The target is an HPt domain-containing protein from Paenibacillus, possibly a single domain of it: MMDAHIPVLDEETISGIRELDGDGESELLRTLLNMFTSDTPLRIEALQKAIDNKDLAESAGVAHSLRSGSLGIGAQVLASVCAGIELHARQDNLAAAAALLPDVSAAYKEACSQLLSLL

The starting antibody Fv, numbered sequentially along each chain, is: VH: QVQLQQSGAELVKPGASVKLSCTPSGFSLSDFYTQWVKQRPEQGLEWIGRIAANFGHLKYDPKFQGKATITADTSSNTAYLQLSSLTSEDTAVYYCASRLLIYDSLQLKEYWGQGTTVTVSS VL: DIEMTQSPSSLGVSVGEKVTMSCKSSQNLNLGDDDDSALAWYQQKPGQSPKLLIYWGTDRISGVPDRFTGTGSGTDFTLTISSVKAEDLAVYYCQQWLYEPLTFGAGTKLELK

Here is the predicted structure of the unmutated complex.
């Protein structure tokens, strides 16, 4: 039973990014968001293809990469969904991994929406 | 269940100030940002600004700088909009709005308060 | 400020008709490399608060009837109601949320004949 109040963005990570930004134009956050929006859709597509091709190692590897990128910008709901996919792929359960793909897309979009609102 | 409750209607004189409140029930302000929107009689929607206090974010439309002050008190779970130096141009309905991601289903919901009517009469 | 231009300003329709309304942005609203645009559609019925219908240009919010469809990306967006019901009498607003200040269109008023 998960707490329904878990925030989409990790406060500690966001605070750390803002502290490094210094003089208030959110340059680092903006740069990280630009990288995130450039990279993440491609990796989601690659994850879908790896799962469709039943490639366990590729599926786990792309999910791991997505999780790591998500944590780096504070997208903690997205990181959690990706961790679930990675676990299922490592357990040879690609059906369960595939069932989480819509959640990856939903969590990504909400992370983007909330990150944009913080610029 | 989940609602944004806004404070009651205000009838005020020009030059006064007023402070409107917006209190969610069923969720915490610390989970996301709260926005404020103005709608003058028979007119469209104007974004005033938003606050995400836990992230140190507060932004205004420049047209409302000096007119509007947005704050939040996380201990009382309430967001505020203060309007200063009121004129007839400030007569409007003021809405607060917040988004909530329903964690179990990852469904986006957006909640709006019922609106607070501010009437500035000379 | 990003200008959001909606047309027409009002429409008279009969129940069951298909309705299409336009929203144009003065700047590209796409985020990143995909076709997801930072564009929302709102419905405001008389005497009520606005209600979010469509998010990211095309994504219907849960609980919104599937007769409502958002299409378009970049600068040109369309809201379509495939078969209008009496309860759809409202003003429809588009809103961009990519650039501050966030801006709404002036609205399209849907009236039943």
């Amino acid at each position: 039973m998960m707490d329904a109040h878990i925030p989409v963005l990790d406060e500690e990570t966001i605070s750390g990014i803002r502290e490094l930004d210094g003089d208030g134009e959110s340059e680092l956050l903006r740069t990280l968001l630009n990288m995130f929006t450039s990279d993440t859709p491609l990796r989601i597509e690659a994850l879908q293809k790896a799962i469709d091709n039943k490639d366990l190692a590729e599926s786990a590897g792309v999910a791991h990469s997505l999780r790591s990128g998500s944590l780096g910008i504070g997208a903690q709901v997205l990181a959690s969904v990706c961790a679930g996919i990675e676990l299922h792929a490592r357990q040879d359960n690609l059906a369960a991994a595939a069932a989480l793909l819509p959640d990856v897309s939903a969590a990504y979009k909400e992370a983007c929406s909330q990150l944009l609102s913080l610029l | 269940q989940v609602q944004l409750q806004q404070s009651g209607a205000e009838l005020v004189k020009p030059g006064a100030s007023v402070k409107l409140s917006c209190t969610p029930s069923g969720f915490s302000l610390s989970d996301f940002y709260t926005q404020w929107v103005k709608q003058r009689p028979e007119q469209g929607l104007e974004w005033i600004g938003r606050i995400a206090a836990n992230f140190g974010h507060l932004k205004y439309d420049p047209k409302f700088q000096g007119k509007a002050t947005i704050t939040a008190d996380t201990s009382s779970n309430t967001a505020y909009l203060q309007l200063s130096s009121l004129t007839s141009e400030d007569t409007a309905v003021y809405y607060c709005a917040s988004r909530l991601l329903i964690y179990d289903s990852l469904q986006l919901k957006e909640y709006w308060g019922q609106g607070t009517t501010v009437t500035v009469s000379s | 400020d990003i200008e959001m231009t909606q047309s027409p300003s009002s429409l008279g329709v009969s129940v069951g008709e298909k309705v299409t309304m336009s929203c144009k942005s003065s700047q590209n609203l796409n985020l990143g490399d995909d076709d997801d645009s930072a564009l929302a559609w709102y419905q405001q019925k008389p005497g009520q608060s606005p209600k979010l219908l469509i998010y990211w240009g095309t994504d219907r919010i849960s609980g919104v009837p599937d007769r409502f469809t958002g299409t378009g990306s970049g600068t040109d967006f369309t809201l379509t109601i495939s078969s209008v019901k009496a309860e759809d009498l409202a003003v429809y607003y588009c809103q961009q949320w990519l650039y501050e200040p966030l801006t709404f269109g002036a609205g399209t008023k849907l009236e039943l004949k």

All structures and changes in binding described here are computed, not measured.

## Step 1: Light-chain Asp36

What happens when light-chain Asp36, in CDR-L1, changes to Gly?

Result: Computed binding goes down sharply. Asp36 forms a salt bridge with target Lys109, and the variant has no reliable predicted pose. Glycine removes the charge and loosens the backbone, and either effect could contribute.

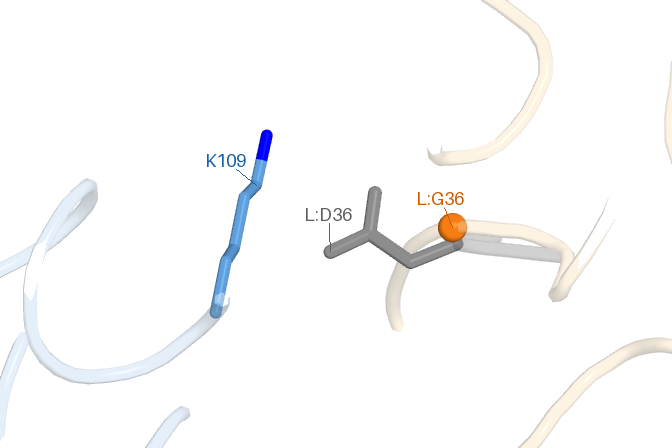
Light-chain Asp36 to Gly beside target Lys109, with the old side chain gray, the new residue orange and the target blue. Each close-up shows one of several predicted models, with close polar atoms joined by dashes; the text goes by what most predictions agree on, which may be fewer bonds.

## Step 2: Light-chain Gly32

In the same loop, how does light-chain Gly32 to Tyr fare?

Result: There is a large drop in computed binding. Gly32 only grazes target Thr37, and with tyrosine the antibody cannot be placed with confidence. There may be no room for a ring, or the loop may need glycine's flexibility.

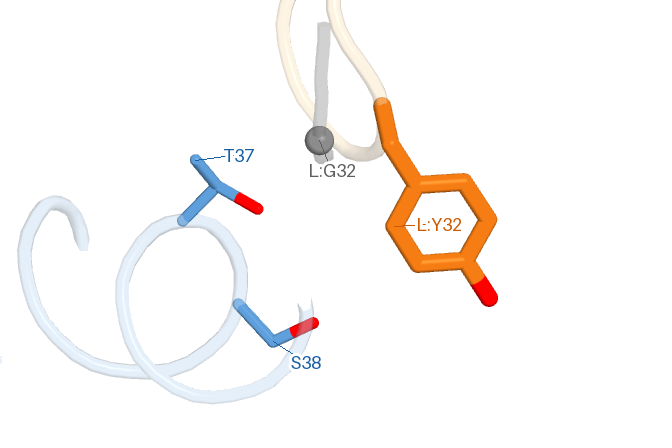
Light-chain Gly32 to Tyr, with target Thr37 and Ser38.

## Step 3: Heavy-chain Phe55

What would you expect from heavy-chain Phe55 to Val, in CDR-H2?

Result: Computed binding falls steeply. Phe55 rests against target Leu9, Glu11, Ile14 and Leu118, while its backbone hydrogen-bonds to target Arg18. No dependable pose emerges with valine, which is hydrophobic but probably too small to cover this patch.

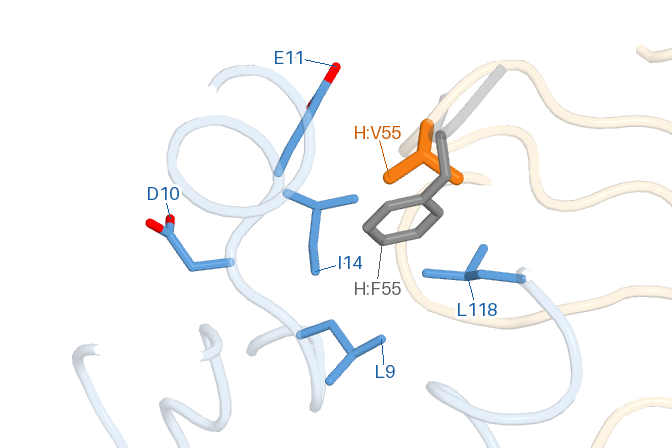
Heavy-chain Phe55 to Val, with target Leu9, Glu11, Ile14 and Leu118.

## Step 4: Heavy-chain Leu101

Moving to CDR-H3, what does heavy-chain Leu101 to Asp do?

Result: It sends computed binding far down. Leu101 lies against target Val8 and Glu110, whereas the variant's placement is uncertain. Aspartate would put a negative charge beside a hydrophobic side chain and another acid, a likely mismatch with both.

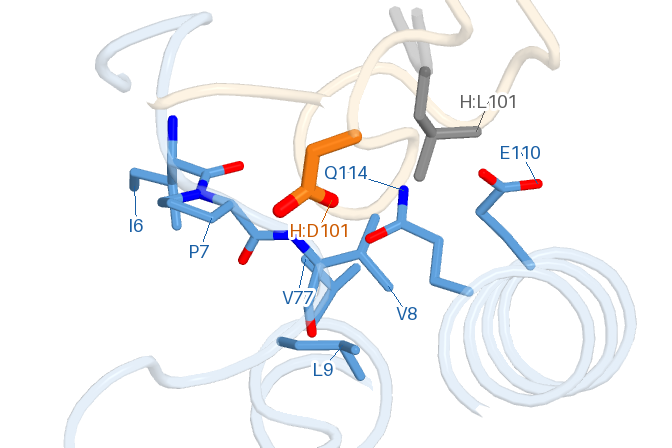
Heavy-chain Leu101 to Asp, with target residues including Val8, Glu110 and Gln114.

## Step 5: Heavy-chain His57

How does the design respond to heavy-chain His57 to Asp, in CDR-H2?

Result: Computed binding goes down by a wide margin. His57 hydrogen-bonds to the backbone of target Ser117 and Leu118 and leans on Leu118. The variant yields no convincing complex, perhaps because aspartate lacks the ring and cannot donate a hydrogen bond to a backbone carbonyl.

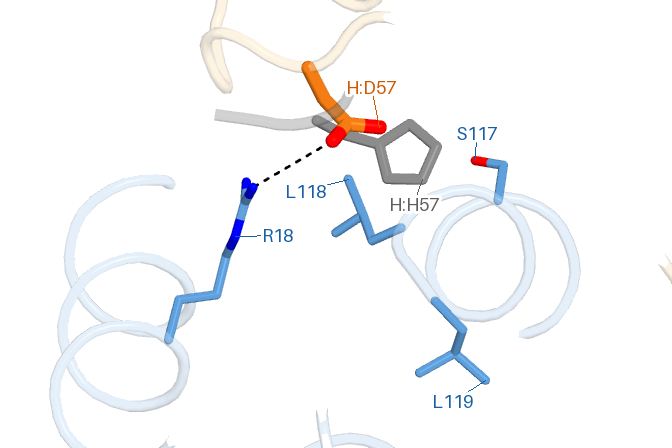
Heavy-chain His57 to Asp, with target Arg18, Ser117, Leu118 and Leu119.

## Step 6: Heavy-chain Tyr33

What follows from heavy-chain Tyr33 to Ile, in CDR-H1?

Result: Computed binding goes up, and Ile33 enters the parent sequence, the design on which further substitutions are made. Both side chains touch target Ser117, so that contact alone does not explain the gain. Nearby, heavy-chain Asp31 shifts from target His5 to Pro7, heavy-chain Phe32 reaches target His5, and the backbone of heavy-chain Gly56 gains a hydrogen bond to target Arg18. The smaller residue may let these loops settle more favorably.

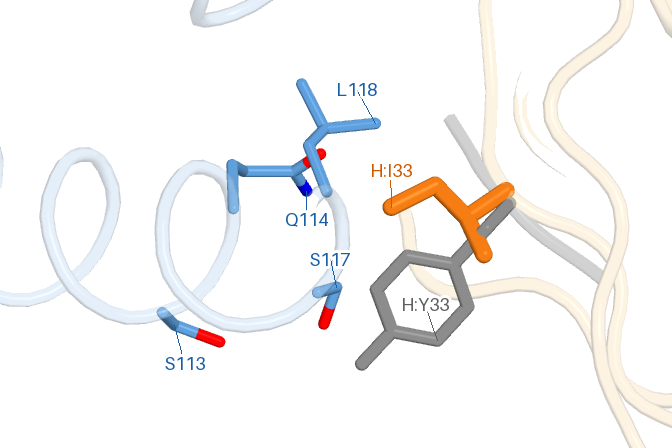
Heavy-chain Tyr33 to Ile, with target Ser113, Gln114, Ser117 and Leu118.

## Step 7: Heavy-chain Phe55

Back in CDR-H2, what about heavy-chain Phe55 to Glu?

Result: Computed binding ends up far below that of the parent sequence. The ring covers target Glu11, Ile14 and Leu118, and glutamate leaves no trustworthy pose. Repulsion from Glu11 may contribute, but uncharged valine also does badly, which suggests that losing the large ring is the shared cause.

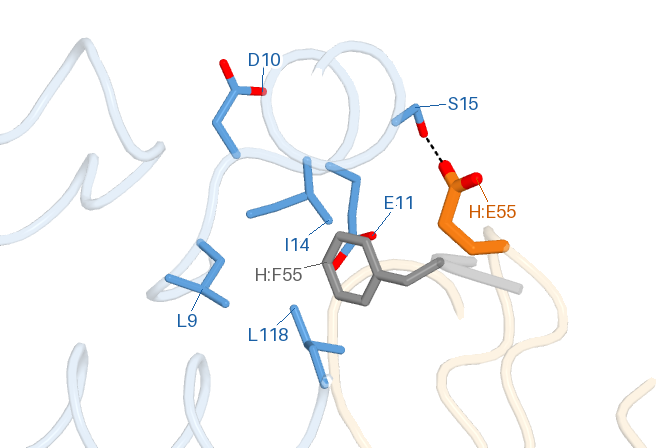
Heavy-chain Phe55 to Glu, with target Leu9, Glu11, Ile14 and Leu118.

## Step 8: Heavy-chain Arg99

What is the effect of heavy-chain Arg99 to Gly, in CDR-H3?

Result: Computed binding stays about level, and the parent sequence is kept. Arg99 brushes target Ser113 and Gln114, whereas Gly99 lightly touches target Gln91 in a different pose. Because the antibody has moved, this says little about glycine in the original interface.

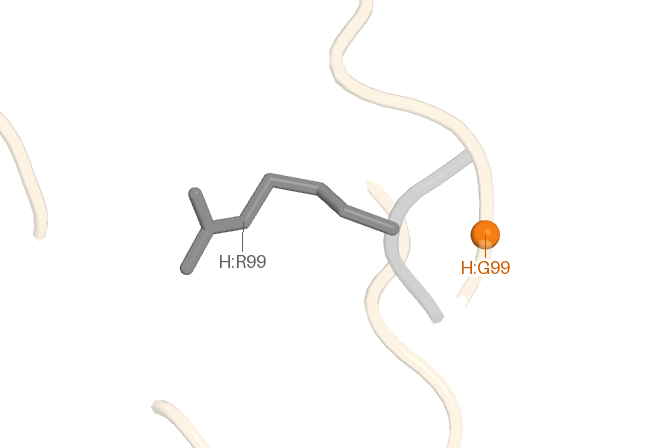
Heavy-chain Arg99 to Gly, with no target residue near enough to draw.

## Step 9: Heavy-chain Phe32

Heavy-chain Phe32 to Tyr adds a hydroxyl to CDR-H1. What does that do?

Result: Computed binding hardly moves, so Phe32 stays. Phenylalanine contacts target His5 and Ile6; tyrosine still contacts His5 and hydrogen-bonds to it and to the Ile6 backbone. The backbone of heavy-chain Gly26 also bonds to target His5, but heavy-chain Ile102 leaves that residue and heavy-chain Gly56 loses its bond to target Arg18. Gains and losses plausibly cancel.

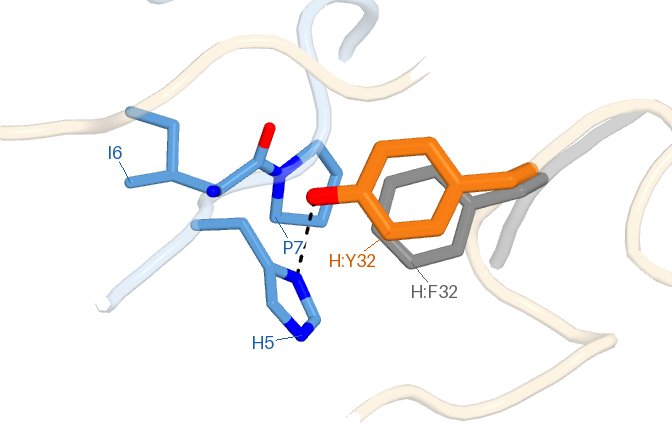
Heavy-chain Phe32 to Tyr, with target His5, Ile6 and Pro7.

## Step 10: Light-chain Asp34

Where does light-chain Asp34 to Met, in CDR-L1, take the design?

Result: Computed binding goes up sharply, and Met34 joins the parent sequence. Aspartate touches target Pro41, while methionine lies against target Thr37 and Tyr108. A flexible, nonpolar side chain probably suits this surface better than a charge, which is costly to remove from water.

Contacts shift farther away too, and may contribute. Heavy-chain Asn54 meets target Glu11, and heavy-chain Leu101 gains contact with target Gln114 and a backbone-to-backbone hydrogen bond with target Val8. Heavy-chain Asp31 leaves target Pro7, and heavy-chain Phe32 and Leu100 leave target His5.

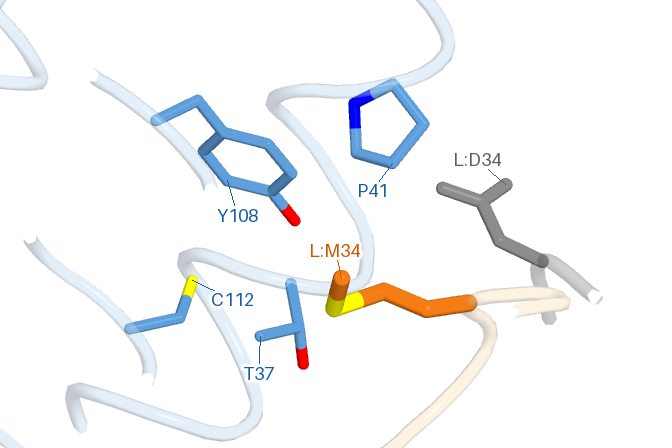
Light-chain Asp34 to Met, with target Thr37, Pro41, Tyr108 and Cys112.

## Step 11: Heavy-chain Arg99

What comes of heavy-chain Arg99 to Lys, an exchange of positive residues in CDR-H3?

Result: Computed binding is essentially unchanged, and Arg99 is retained. Arginine now hydrogen-bonds to target Ser113. Lysine does too, and adds bonds to that residue's backbone and to target Ser117. Extra hydrogen bonds may bring little when they replace bonds to water.

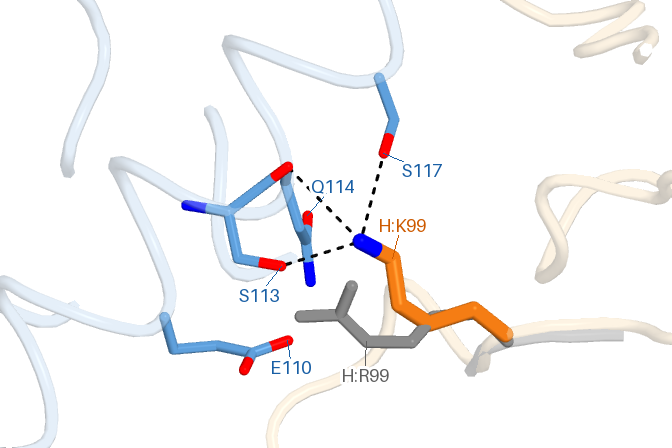
Heavy-chain Arg99 to Lys, with target Glu110, Ser113, Gln114 and Ser117.

## Step 12: Heavy-chain Tyr103

Further along CDR-H3, how does heavy-chain Tyr103 to Lys turn out?

Result: Computed binding goes down. Tyr103 nestles against target Met2, Ile6 and Val77 and makes a backbone-to-backbone hydrogen bond with Ile6. Lysine touches target Ala4 and Ile6, and the backbone bond moves to Ala4. The ring probably suits this hydrophobic patch better.

Heavy-chain Val2, Asp31 and Phe32 gain contacts along target His5 to Pro7. However, heavy-chain Asn54 leaves target Glu11, and heavy-chain Gly56 and Leu101 lose their backbone hydrogen bonds.

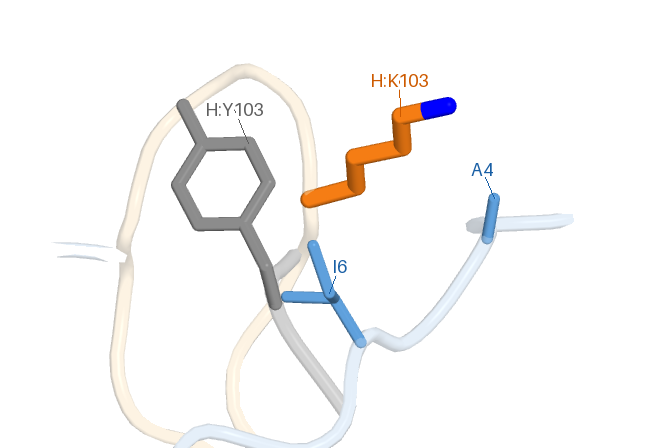
Heavy-chain Tyr103 to Lys, with target Ala4 and Ile6.

## Step 13: Light-chain Trp56

What do you predict for light-chain Trp56 to Gln, in CDR-L2?

Result: A steep fall in computed binding follows. Trp56 spreads over target Lys109, Cys112 and Ser113, and without it the complex has no reliable arrangement. Glutamine, smaller and more polar, presumably cannot replace that broad surface.

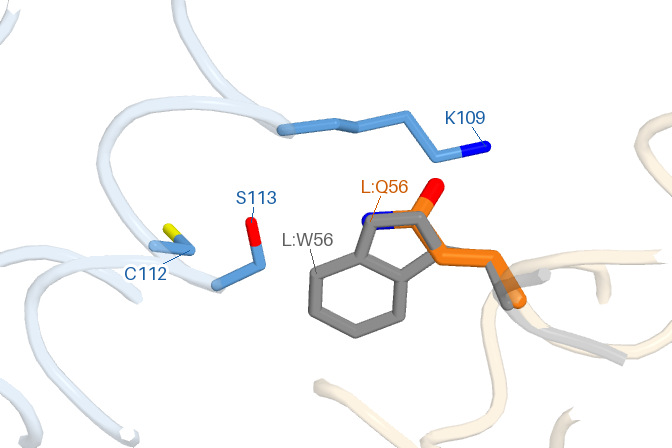
Light-chain Trp56 to Gln, with target Lys109, Cys112 and Ser113.

## Step 14: Heavy-chain Leu106

How does heavy-chain Leu106 to Val, in CDR-H3, compare with the parent sequence?

Result: Computed binding is about the same, and the substitution is not kept. Leucine touches target Asp103, Ala106 and Ala107, while valine makes no lasting contact. Heavy-chain Tyr103 meanwhile trades target Met2 for Val8. The leucine's contacts appear to add little.

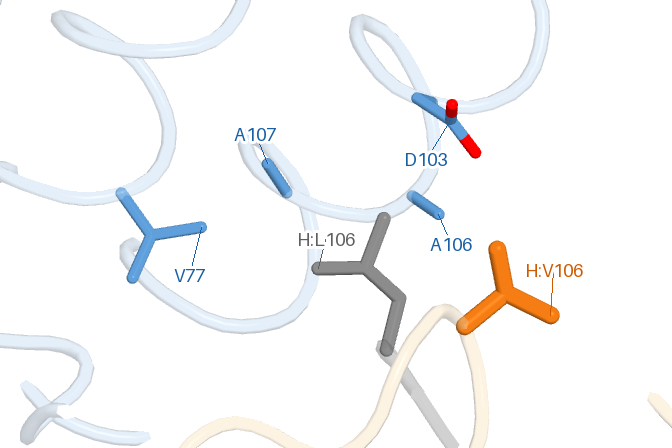
Heavy-chain Leu106 to Val, with target Val77, Asp103, Ala106 and Ala107.

## Step 15: Heavy-chain Gly56

What happens with heavy-chain Gly56 to Leu, in CDR-H2?

Result: Computed binding holds roughly steady, and Gly56 remains. The glycine backbone hydrogen-bonds to target Arg18, whereas leucine has no consistent contact with the target. That bond therefore seems dispensable.

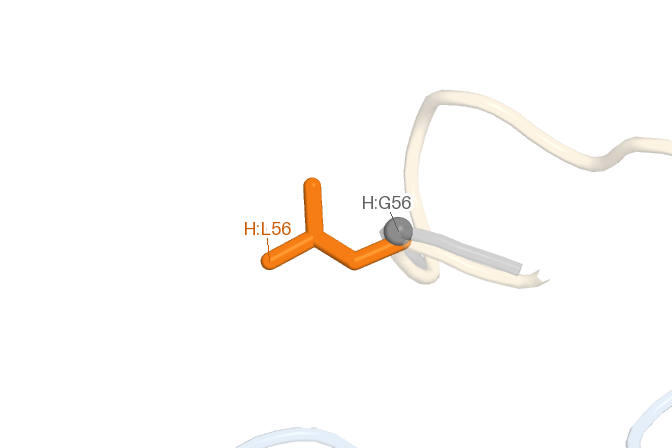
Heavy-chain Gly56 to Leu, with no target residue close enough to show.

## Step 16: Heavy-chain Arg50

In the same loop, what does heavy-chain Arg50 to Val bring?

Result: Computed binding goes down a long way. Arg50 rests on target Ser117 and hydrogen-bonds to the backbone of target Ser117 and Leu119. Valine keeps no stable contact, and light-chain Trp97 also loses target Ser113 and Leu116. Arginine's reach and hydrogen-bond donors likely anchor this end of the target.

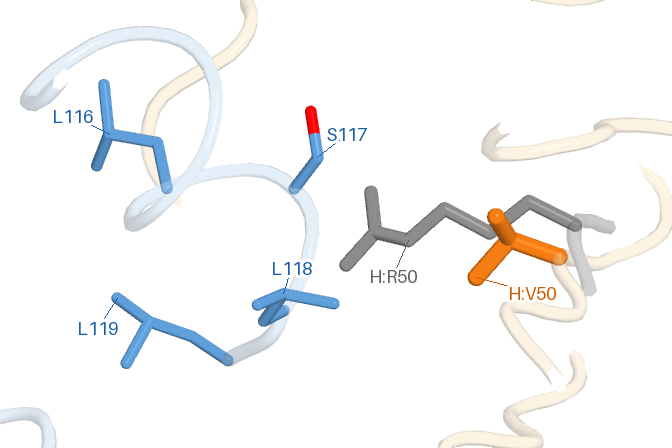
Heavy-chain Arg50 to Val, with target Leu116, Ser117, Leu118 and Leu119.

## What this target wants

The best design carries heavy-chain Tyr33 to Ile and light-chain Asp34 to Met, and its computed binding is far above that of the start, with a confidently predicted interface.

Its sequence is: VH: QVQLQQSGAELVKPGASVKLSCTPSGFSLSDFITQWVKQRPEQGLEWIGRIAANFGHLKYDPKFQGKATITADTSSNTAYLQLSSLTSEDTAVYYCASRLLIYDSLQLKEYWGQGTTVTVSS VL: DIEMTQSPSSLGVSVGEKVTMSCKSSQNLNLGDMDDSALAWYQQKPGQSPKLLIYWGTDRISGVPDRFTGTGSGTDFTLTISSVKAEDLAVYYCQQWLYEPLTFGAGTKLELK

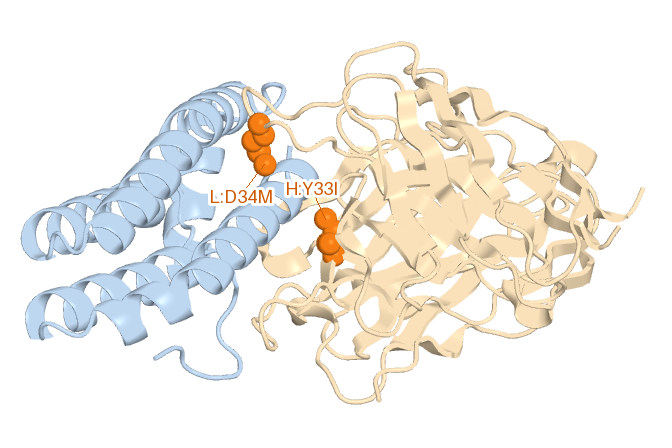
The whole final complex, with the target pale blue, the binder pale orange and the substituted side chains as orange spheres.

On the heavy chain, the predictions favor hydrogen-bond donors, Arg50 and His57, facing the target's C-terminal backbone. They also favor large hydrophobic or aromatic side chains: Phe55 against target Ile14 and Leu118, Leu101 beside target Val8, and Tyr103 against target Ile6 and Val77. Isoleucine is preferred to tyrosine at position 33.

On the light chain, they favor nonpolar Met34 against target Thr37 and Tyr108, acidic Asp36 paired with target Lys109, the broad ring of Trp56 over target Lys109, Cys112 and Ser113, and small Gly32.

They argue against shrinking the heavy-chain Phe55 or light-chain Trp56 side chain, placing charges on the hydrophobic patches, removing the polar anchors or putting a bulky ring at light-chain position 32. Extra hydrogen bonds at heavy-chain positions 32 and 99 bring no clear predicted gain, and heavy-chain positions 56 and 106 tolerate the substitutions tried.